# Reading an antibody interface on an ABM domain protein

The starting design is an antibody Fv, a paired heavy and light variable domain, modelled against an ABM domain-containing protein from Actinomycetes.

Target: MSYVLRAEWTIGEGHTDTVLKALAELGPLSRREPGNKIYQPYQAPDRPDVIHIFEVYEDESAFQAHIDSDHYQRLVIGTVAPLLVDRQRAVFHTLDL

Starting design: VH: DVQLQESGPSLVKPSQTLSLTCSVTGDSIDKGRWSWIRKFPGNRLEYMGYVFGKRHTNYNPSLKSRISITRDTSKNQYYLDLNSVTTEDTATYYCANGGGDYWGQGTLVTVSA VL: DIVLTQSPATLSVTPGNSVSLSCRASQSIEGFVHWYQQKSHESPRLLIKATRFLESGIPSRFSGSGSGTDFTLSINSVETEDFGMYFCQQFFDFPYTFGGGTKLEIK

Folding the sequences together gives this model.
């Protein structure tokens, strides 16, 4: 059973390029975490200001390690968060099928 | 510059529906999040809910079956409907954008028999 | 729901002195906290986004800090225009919630 996150960021006007630049750095760093299985940002073609992130971790403690990482603190909290007008996060578990 | 303005009745009777309008100028409500927040006597603030995009709404569970937030993009307005009000719904009602940097002036609604 | 506890409820200060206002969350909200000021008969005014980022037009005497569950709004050299209510608000998880407020008043 793996720990699944689906995050959604709504970006303030004029800040999309800055957030995408942050994600370009954050993505590879997140995928290198020992407990990360997937880190994939995506967006709808007609809504570039809304970024979705599909994330899979080995367990909840691996997700907590992601939250505690230097790259999360610097890039998500330090760069992206003040540029958002909305954010949401939902937790799921993989099914053993 | 973005401006929000609440309008609607200042007095509503118990069991009726409270209906408010937020008129927005300087930005389009087609995108982003548009919220209703209320402040009770005693300075307690409650985030009531929001509309986002074309079909996403989210409502505070404390209000769930009583609240509806809708919009009319042709008028650049969005609306609050709160059903079955009681005196405990007496508050100042604000509309605000998703980032919280623009708020309406607030409208006091009193629920009294 | 995530509960935000603000302390003190009232803070009396002489203009020119510095103060710190506390906001404590019932669970980690990482850094997803806004701070608002509300003066009598006015709408809330956003001061600080995401723990520490000053909103445009806000004086530099305001600053924010914290992480996890423990957040602080600091006002260096309080001015008479700063008196009023201060609220923290989390935007970590819905429903978003506000603290109970701290009233900053003249000593």
């Amino acid at each position: 059973m793996s720990y699944v996150l689906r995050a959604e960021w709504t970006i303030g006007e004029g800040h999309t390029d800055t957030v995408l630049k942050a994600l370009a750095e954050l993505g590879p760093l997140s995928r290198r975490e020992p407990g990360n299985k997937i880190y994939q940002p995506y967006q709808a073609p007609d809504r570039p200001d809304v970024i979705h992130i599909f994330e899979v971790y080995e367990d909840e403690s691996a997700f907590q390690a992601h939250i505690d990482s230097d790259h999360y603190q610097r890039l998500v909290i330090g760069t992206v968060a003040p540029l958002l007008v909305d954010r949401q996060r939902a937790v799921f578990h993989t099914l053993d099928l | 510059d973005v401006q929000l303005q609440e309008s609607g009745p200042s007095l509503v009777k118990p069991s009726q529906t409270l209906s408010l309008t937020c008129s927005v100028t300087g930005d389009s409500i087609d995108k982003g999040r548009w919220s209703w927040i209320r402040k009770f006597p005693g300075n307690r603030l409650e985030y009531m809910g929001y509309v986002f995009g074309k079909r996403h709404t989210n409502y505070n569970p404390s209000l769930k079956s009583r609240i509806s937030i809708t919009r009319d993009t042709s008028k650049n307005q969005y609306y609050l409907d709160l059903n079955s009000v009681t005196t405990e719904d007496t508050a100042t009602y604000y509309c605000a954008n998703g980032g919280g940097d623009y708020w309406g002036q607030g409208t006091l609604v009193t629920v009294s028999a | 729901d995530i509960v935000l506890t603000q302390s003190p409820a009232t803070l009396s200060v002489t203009p020119g002195n510095s103060v710190s206002l506390s906001c404590r969350a019932s669970q980690s909200i990482e850094g997803f906290v806004h701070w608002y000021q509300q003066k009598s008969h006015e709408s809330p005014r956003l001061l600080i986004k995401a723990t520490r980022f000053l909103e445009s037009g806000i004086p530099s005497r305001f600053s924010g800090s914290g992480s996890g569950t423990d957040f602080t709004l600091s006002i260096n050299s309080v001015e008479t225009e700063d008196f009023g209510m201060y609220f923290c608000q989390q935007f970590f998880d819905f429903p978003y919630t506000f603290g109970g407020g701290t009233k900053l008043e003249i000593k």

Numbering is sequential along each chain. Every structure and every verdict on binding here comes from computation, not experiment.

The light chain covers the target's helical residues, with light Glu30 against Ile67 and Tyr72, Phe32 against Ile77 and Ala81, and Ala50 and Phe53 against Pro82. Both chains meet the target strand from Val85 to Arg89, where heavy Arg33 forms a salt bridge with Asp86 and light aromatic residues gather around Arg87.

Each step is compared with the working design, the best so far. Binder residues are marked heavy or light.

## Step 1

Problem: Heavy Asn58, in CDR-H2, only grazes target Gln88. What does Asn58Lys do?

Solution: The mutation is predicted to be beneficial and is kept. Lys58 forms a salt bridge with target Asp86, and heavy Tyr50 gains a hydrogen bond to the same residue. A longer, positive side chain probably helps by reaching this acid.

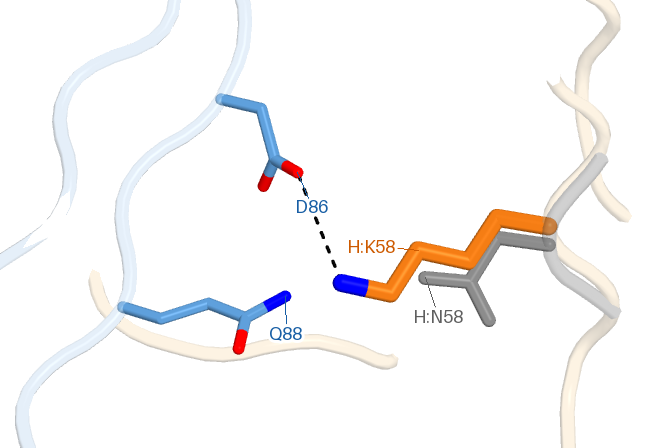
Heavy Asn58Lys near target Asp86 and Gln88, with the old binder laid onto the new pose, the old side chain gray, the new one orange and target residues blue. Here and below, any dashes link polar atoms that lie close in one sampled model; the text goes by what most predictions agree on, which may be fewer bonds.

## Step 2

Problem: Heavy Phe52 packs against target Thr10. How does Phe52Tyr fare?

Solution: Tyrosine is predicted to be beneficial and joins the working design. The ring keeps Thr10, adds packing against target Arg47 and hydrogen-bonds to target Asp49. These polar surroundings seem to suit a hydroxyl.

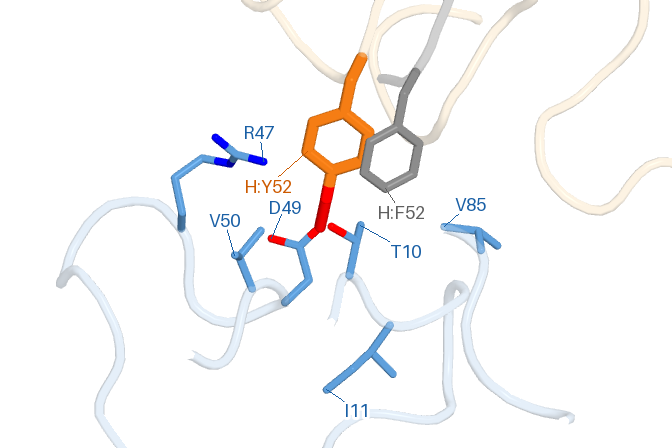
Heavy Phe52Tyr among target Thr10, Arg47 and Asp49.

## Step 3

Problem: Heavy Gly53 has no stable target contact, and heavy Lys58 now hydrogen-bonds to target Gln88. What follows from Gly53Asp + Lys58Arg?

Solution: The pair is predicted to be beneficial, and both are carried forward. Asp53 forms a salt bridge with target Arg47, which also gains a hydrogen bond from heavy Tyr52. Arg58 keeps the bond to Gln88 and adds packing there. Either mutation could explain the gain.

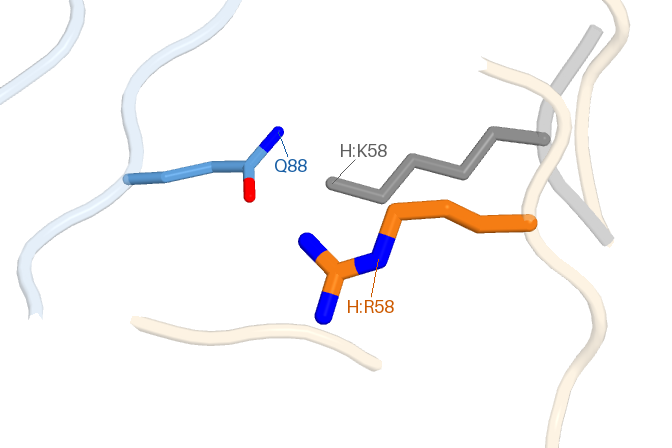
Heavy Lys58Arg beside target Gln88.

## Step 4

Problem: Light Gly31, in CDR-L1, brushes target Ile77. What happens with Gly31Leu?

Solution: Leucine is predicted to be strongly deleterious and is dropped. The binder cannot be placed reliably, so new contacts are unknown. The site may lack room, or the loop may need glycine's flexibility.

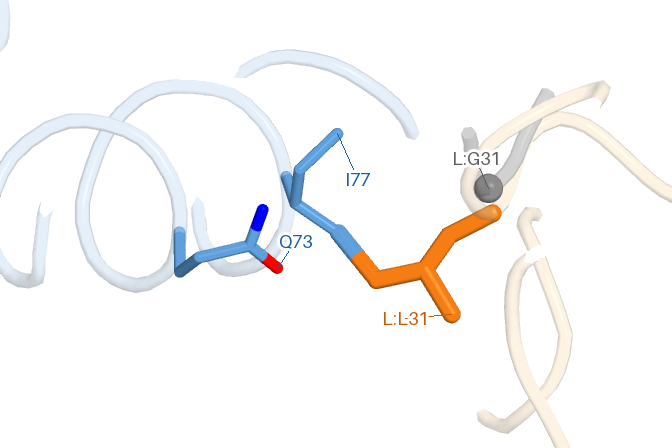
Light Gly31Leu near target Gln73 and Ile77.

## Step 5

Problem: Heavy Gly99 skims target Val85. Light Glu30 packs against target Ile67 and Tyr72, hydrogen-bonds to Tyr72 and forms a salt bridge with target Arg89. What does heavy Gly99Ser + light Glu30Gln do?

Solution: The combination is predicted to be neutral, so the working design stands. Ser99 remains marginal, while Gln30 keeps everything but the salt bridge. That bridge may be dispensable, unless serine offsets its loss.

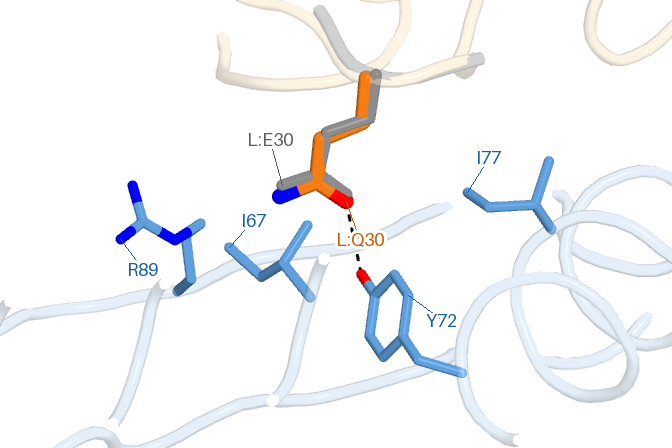
Light Glu30Gln with target Ile67, Tyr72 and Arg89.

## Step 6

Problem: Light Ala50, in CDR-L2, rests against target Ala81 and Pro82. How does Ala50Phe compare?

Solution: This mutation is predicted to be strongly deleterious and is discarded. Phe50 touches the same residues, so the contacts alone do not explain the drop. A ring may be too bulky where a methyl group already reaches the target.

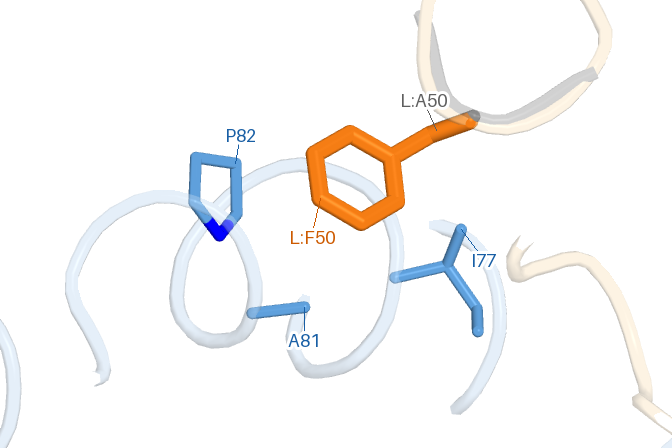
Light Ala50Phe by target Ala81 and Pro82, with the old binder laid onto the new pose.

## Step 7

Problem: Light Phe32 packs against target Ile77, Ala81 and Arg87. What is the effect of Phe32Asn?

Solution: Asparagine is predicted to be strongly deleterious, and phenylalanine stays. No trustworthy pose emerges. A small polar amide probably cannot replace a ring on this largely nonpolar patch.

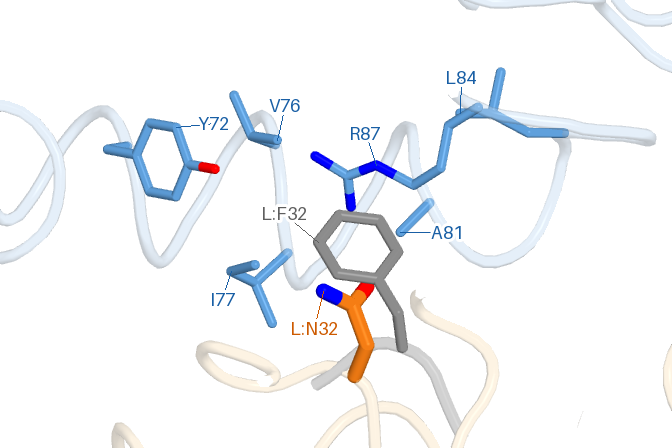
Light Phe32Asn among target Ile77, Ala81 and Arg87.

## Step 8

Problem: Light Phe32 still lies against target Ile77, Ala81 and Arg87. What about Phe32Tyr?

Solution: It is predicted to be strongly deleterious and is rejected. Tyr32 retains the packing and adds a hydrogen bond to target Tyr72, so the contacts give no evident reason. Burying a polar group here may cost more than the bond returns.

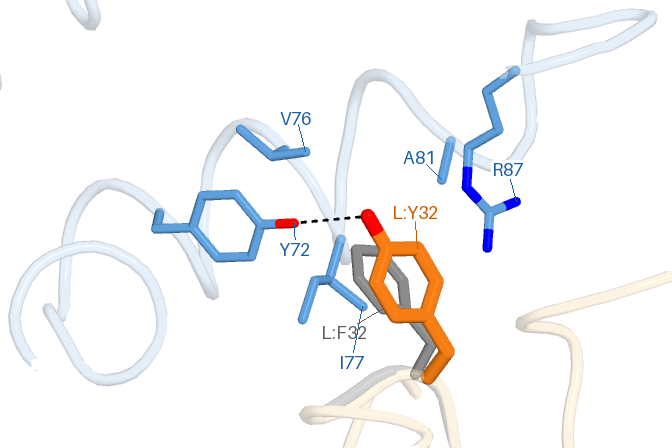
Light Phe32Tyr with target Tyr72, Ile77, Ala81 and Arg87, the old binder laid onto the new pose.

## Step 9

Problem: Heavy His56 grazes target Glu8. Light Phe92 packs against target Arg87 and hydrogen-bonds to it through the backbone. What does heavy His56Asn + light Phe92Glu do?

Solution: Together they are predicted to be strongly deleterious, and neither is kept. Asn56 has no lasting contact. Glu92 retains the backbone bond but trades the packing for a salt bridge with target Arg89. Losing the ring is a plausible cause, though neither mutation is tested alone.

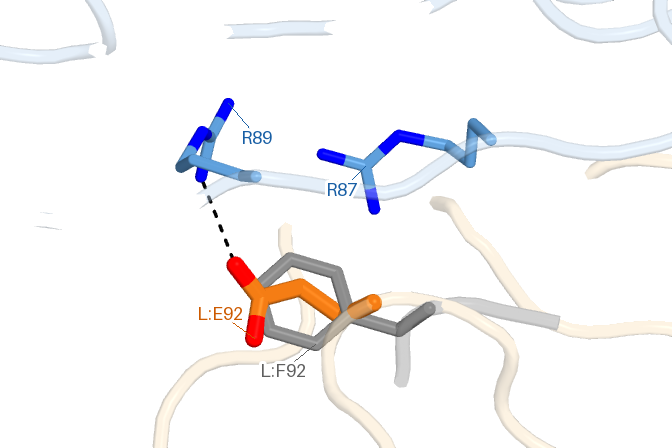
Light Phe92Glu beside target Arg87 and Arg89.

## Step 10

Problem: Light Lys49, a framework residue, makes only slight contact with target Pro82, as light Phe91 does with target Ala81 and Arg87. How does Lys49Arg + Phe91Ile fare?

Solution: The pair is predicted to be strongly deleterious and is set aside. Arg49 packs against Pro82 and hydrogen-bonds to its backbone, while Ile91 just brushes Arg87. The ring at 91 may support neighbouring loops, but this step cannot separate the mutations.

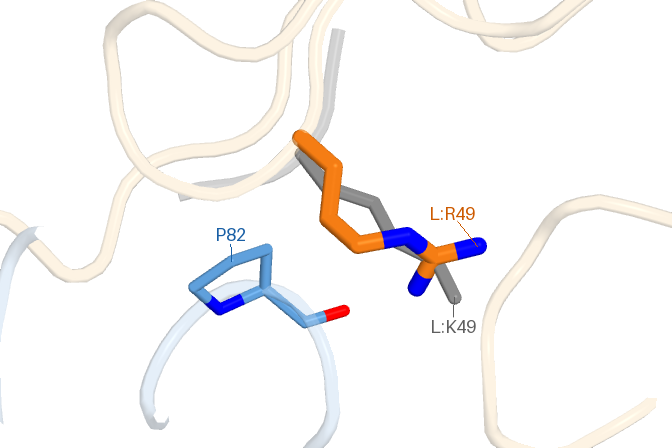
Light Lys49Arg beside target Pro82.

## Step 11

Problem: Light Glu30 contacts target Ile67 and Tyr72 and pairs with target Arg89. What does Glu30Lys do?

Solution: Reversing the charge is predicted to be strongly deleterious, so glutamate remains. The pose becomes too uncertain to interpret. Since uncharged glutamine appears tolerated in step 5, repulsion from Arg89 is a likelier cause than the missing salt bridge.

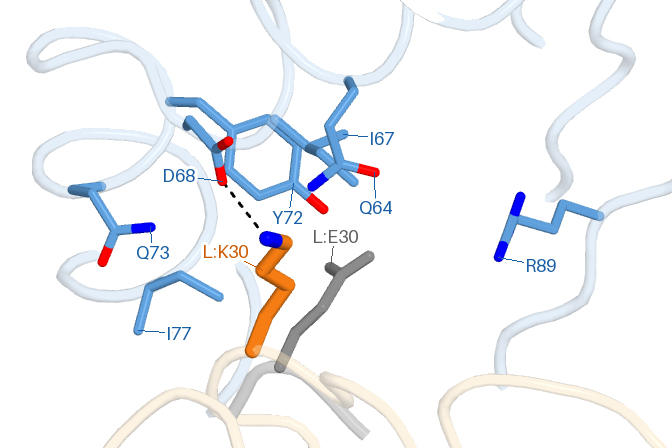
Light Glu30Lys near target Ile67, Tyr72 and Arg89.

## Step 12

Problem: Heavy Gly32, in CDR-H1, has no consistent contact with the target. What comes of Gly32His?

Solution: Histidine is predicted to be beneficial and enters the working design. It packs against target Glu13 and hydrogen-bonds to it. This new attachment apparently outweighs the accompanying loss of the salt bridge between heavy Asp53 and target Arg47.

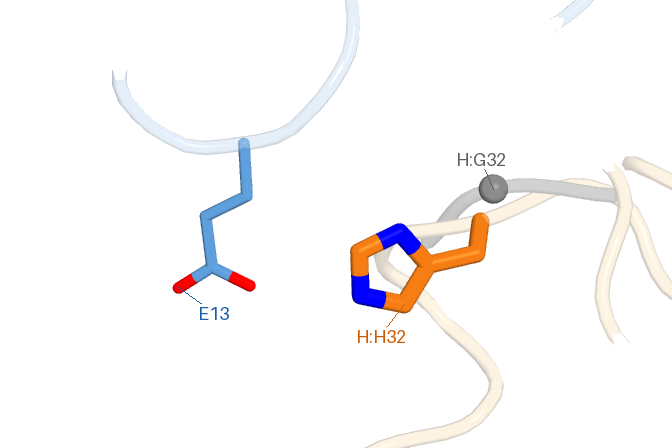
Heavy Gly32His beside target Glu13.

## Step 13

Problem: Light Phe32 packs against target Ile77, Ala81 and Arg87. How does Phe32Tyr fare with heavy His32 in place?

Solution: The mutation is again predicted to be deleterious, though less severely, and is not kept. Tyr32 hydrogen-bonds to Tyr72 but leaves Ala81, and the pose shifts. Heavy Tyr52 and His56 gain packing against target Val85, while heavy Arg33 loses its bond to target Thr10 and its packing against Asp86. The hydroxyl seems hard to accommodate.

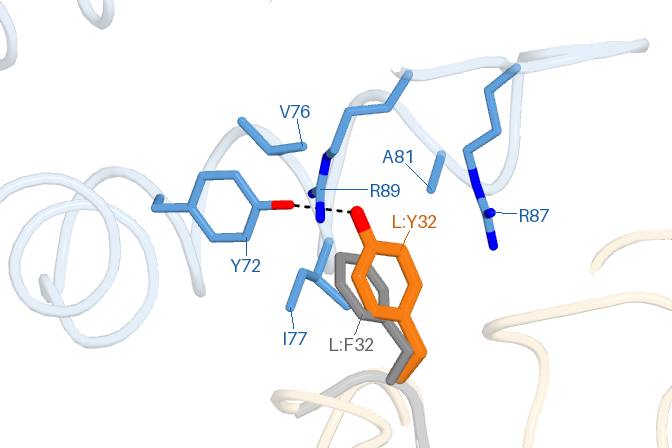
Light Phe32Tyr with target Tyr72, Ile77, Ala81 and Arg87, the old binder laid onto the new pose.

## Step 14

Problem: Heavy Asp27 sits near the like-charged target Glu13, and light Lys49 now packs against target Pro82. What does heavy Asp27Glu + light Lys49Arg do?

Solution: The result is predicted to be neutral, and neither is adopted. Glu27 preserves the charge mismatch, and Arg49 adds a hydrogen bond to the Pro82 backbone. Arginine's apparent harmlessness points toward Phe91Ile as the trouble in step 10, without proving it.

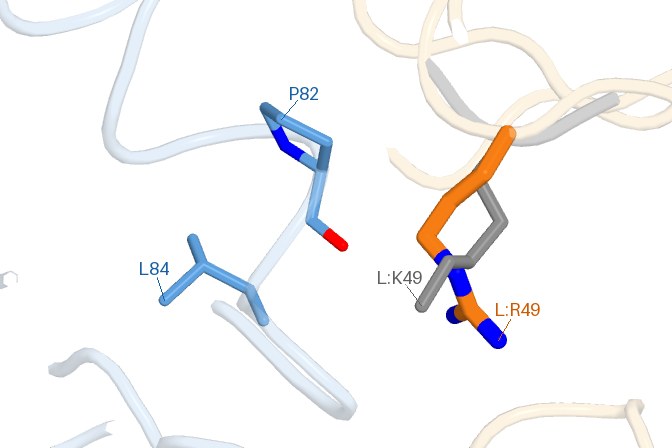
Light Lys49Arg near target Pro82 and Leu84.

## Step 15

Problem: Light Phe92 holds target Arg87 through packing and a backbone hydrogen bond, while light Asp93 only grazes it. What follows from Phe92Tyr + Asp93Tyr?

Solution: These mutations are predicted to be neutral, leaving the working design unchanged. Tyr92 keeps both interactions and hydrogen-bonds to target Arg89, while Tyr93 finds no stable partner. Heavy Asp53 and His56 also engage target Arg47. The preserved ring may explain the tolerance, but the extra bonds bring no net gain.

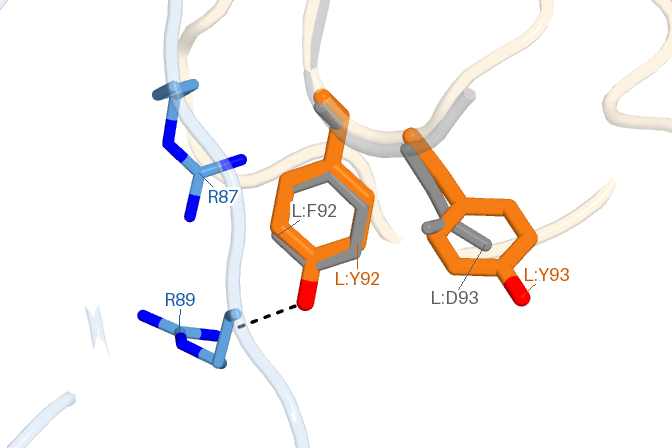
Light Phe92Tyr + Asp93Tyr near target Arg87 and Arg89.

## What the target wants

The best design comes from step 12 and differs from the start by heavy Gly32His + Phe52Tyr + Gly53Asp + Asn58Arg. It is predicted to bind far better, with a confidently modelled interface.

Final design: VH: DVQLQESGPSLVKPSQTLSLTCSVTGDSIDKHRWSWIRKFPGNRLEYMGYVYDKRHTRYNPSLKSRISITRDTSKNQYYLDLNSVTTEDTATYYCANGGGDYWGQGTLVTVSA VL: DIVLTQSPATLSVTPGNSVSLSCRASQSIEGFVHWYQQKSHESPRLLIKATRFLESGIPSRFSGSGSGTDFTLSINSVETEDFGMYFCQQFFDFPYTFGGGTKLEIK

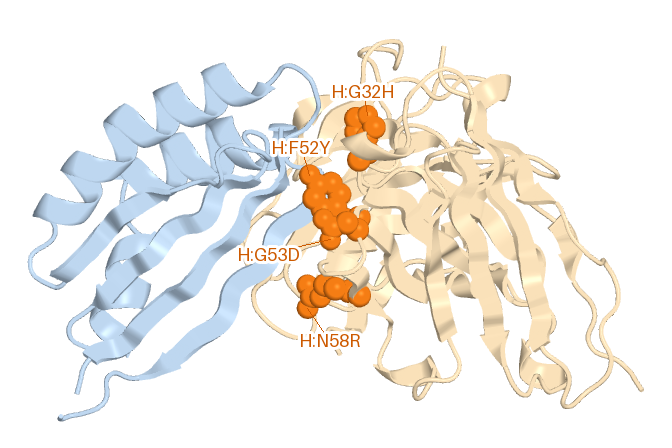
The final complex, with the target pale blue, the binder pale orange and side chains that differ from the start as orange spheres.

On the target's helical side, the predictions favor a close fit: phenylalanine at light 32 against Ile77 and Ala81, glycine at light 31 and alanine at light 50. Light 30 suits glutamate, and possibly glutamine, against Tyr72. Rings at light 91 and 92 appear worth keeping around target Arg87, although that evidence comes from paired mutations.

On the target's strands and loops, the predictions favor polar partners. Heavy Arg33, heavy Tyr50 and light Tyr96 hold Asp86, though none is varied here. The gains come from histidine at heavy 32 for Glu13, tyrosine at heavy 52 near Arg47, and a long, positive side chain at heavy 58 near Asp86 and Gln88. The value of heavy Asp53 is uncertain.

The predictions argue against bulk at light 31 or 50, polar groups at light 32 and positive charge at light 30. An added hydrogen bond or salt bridge does not by itself ensure better predicted binding.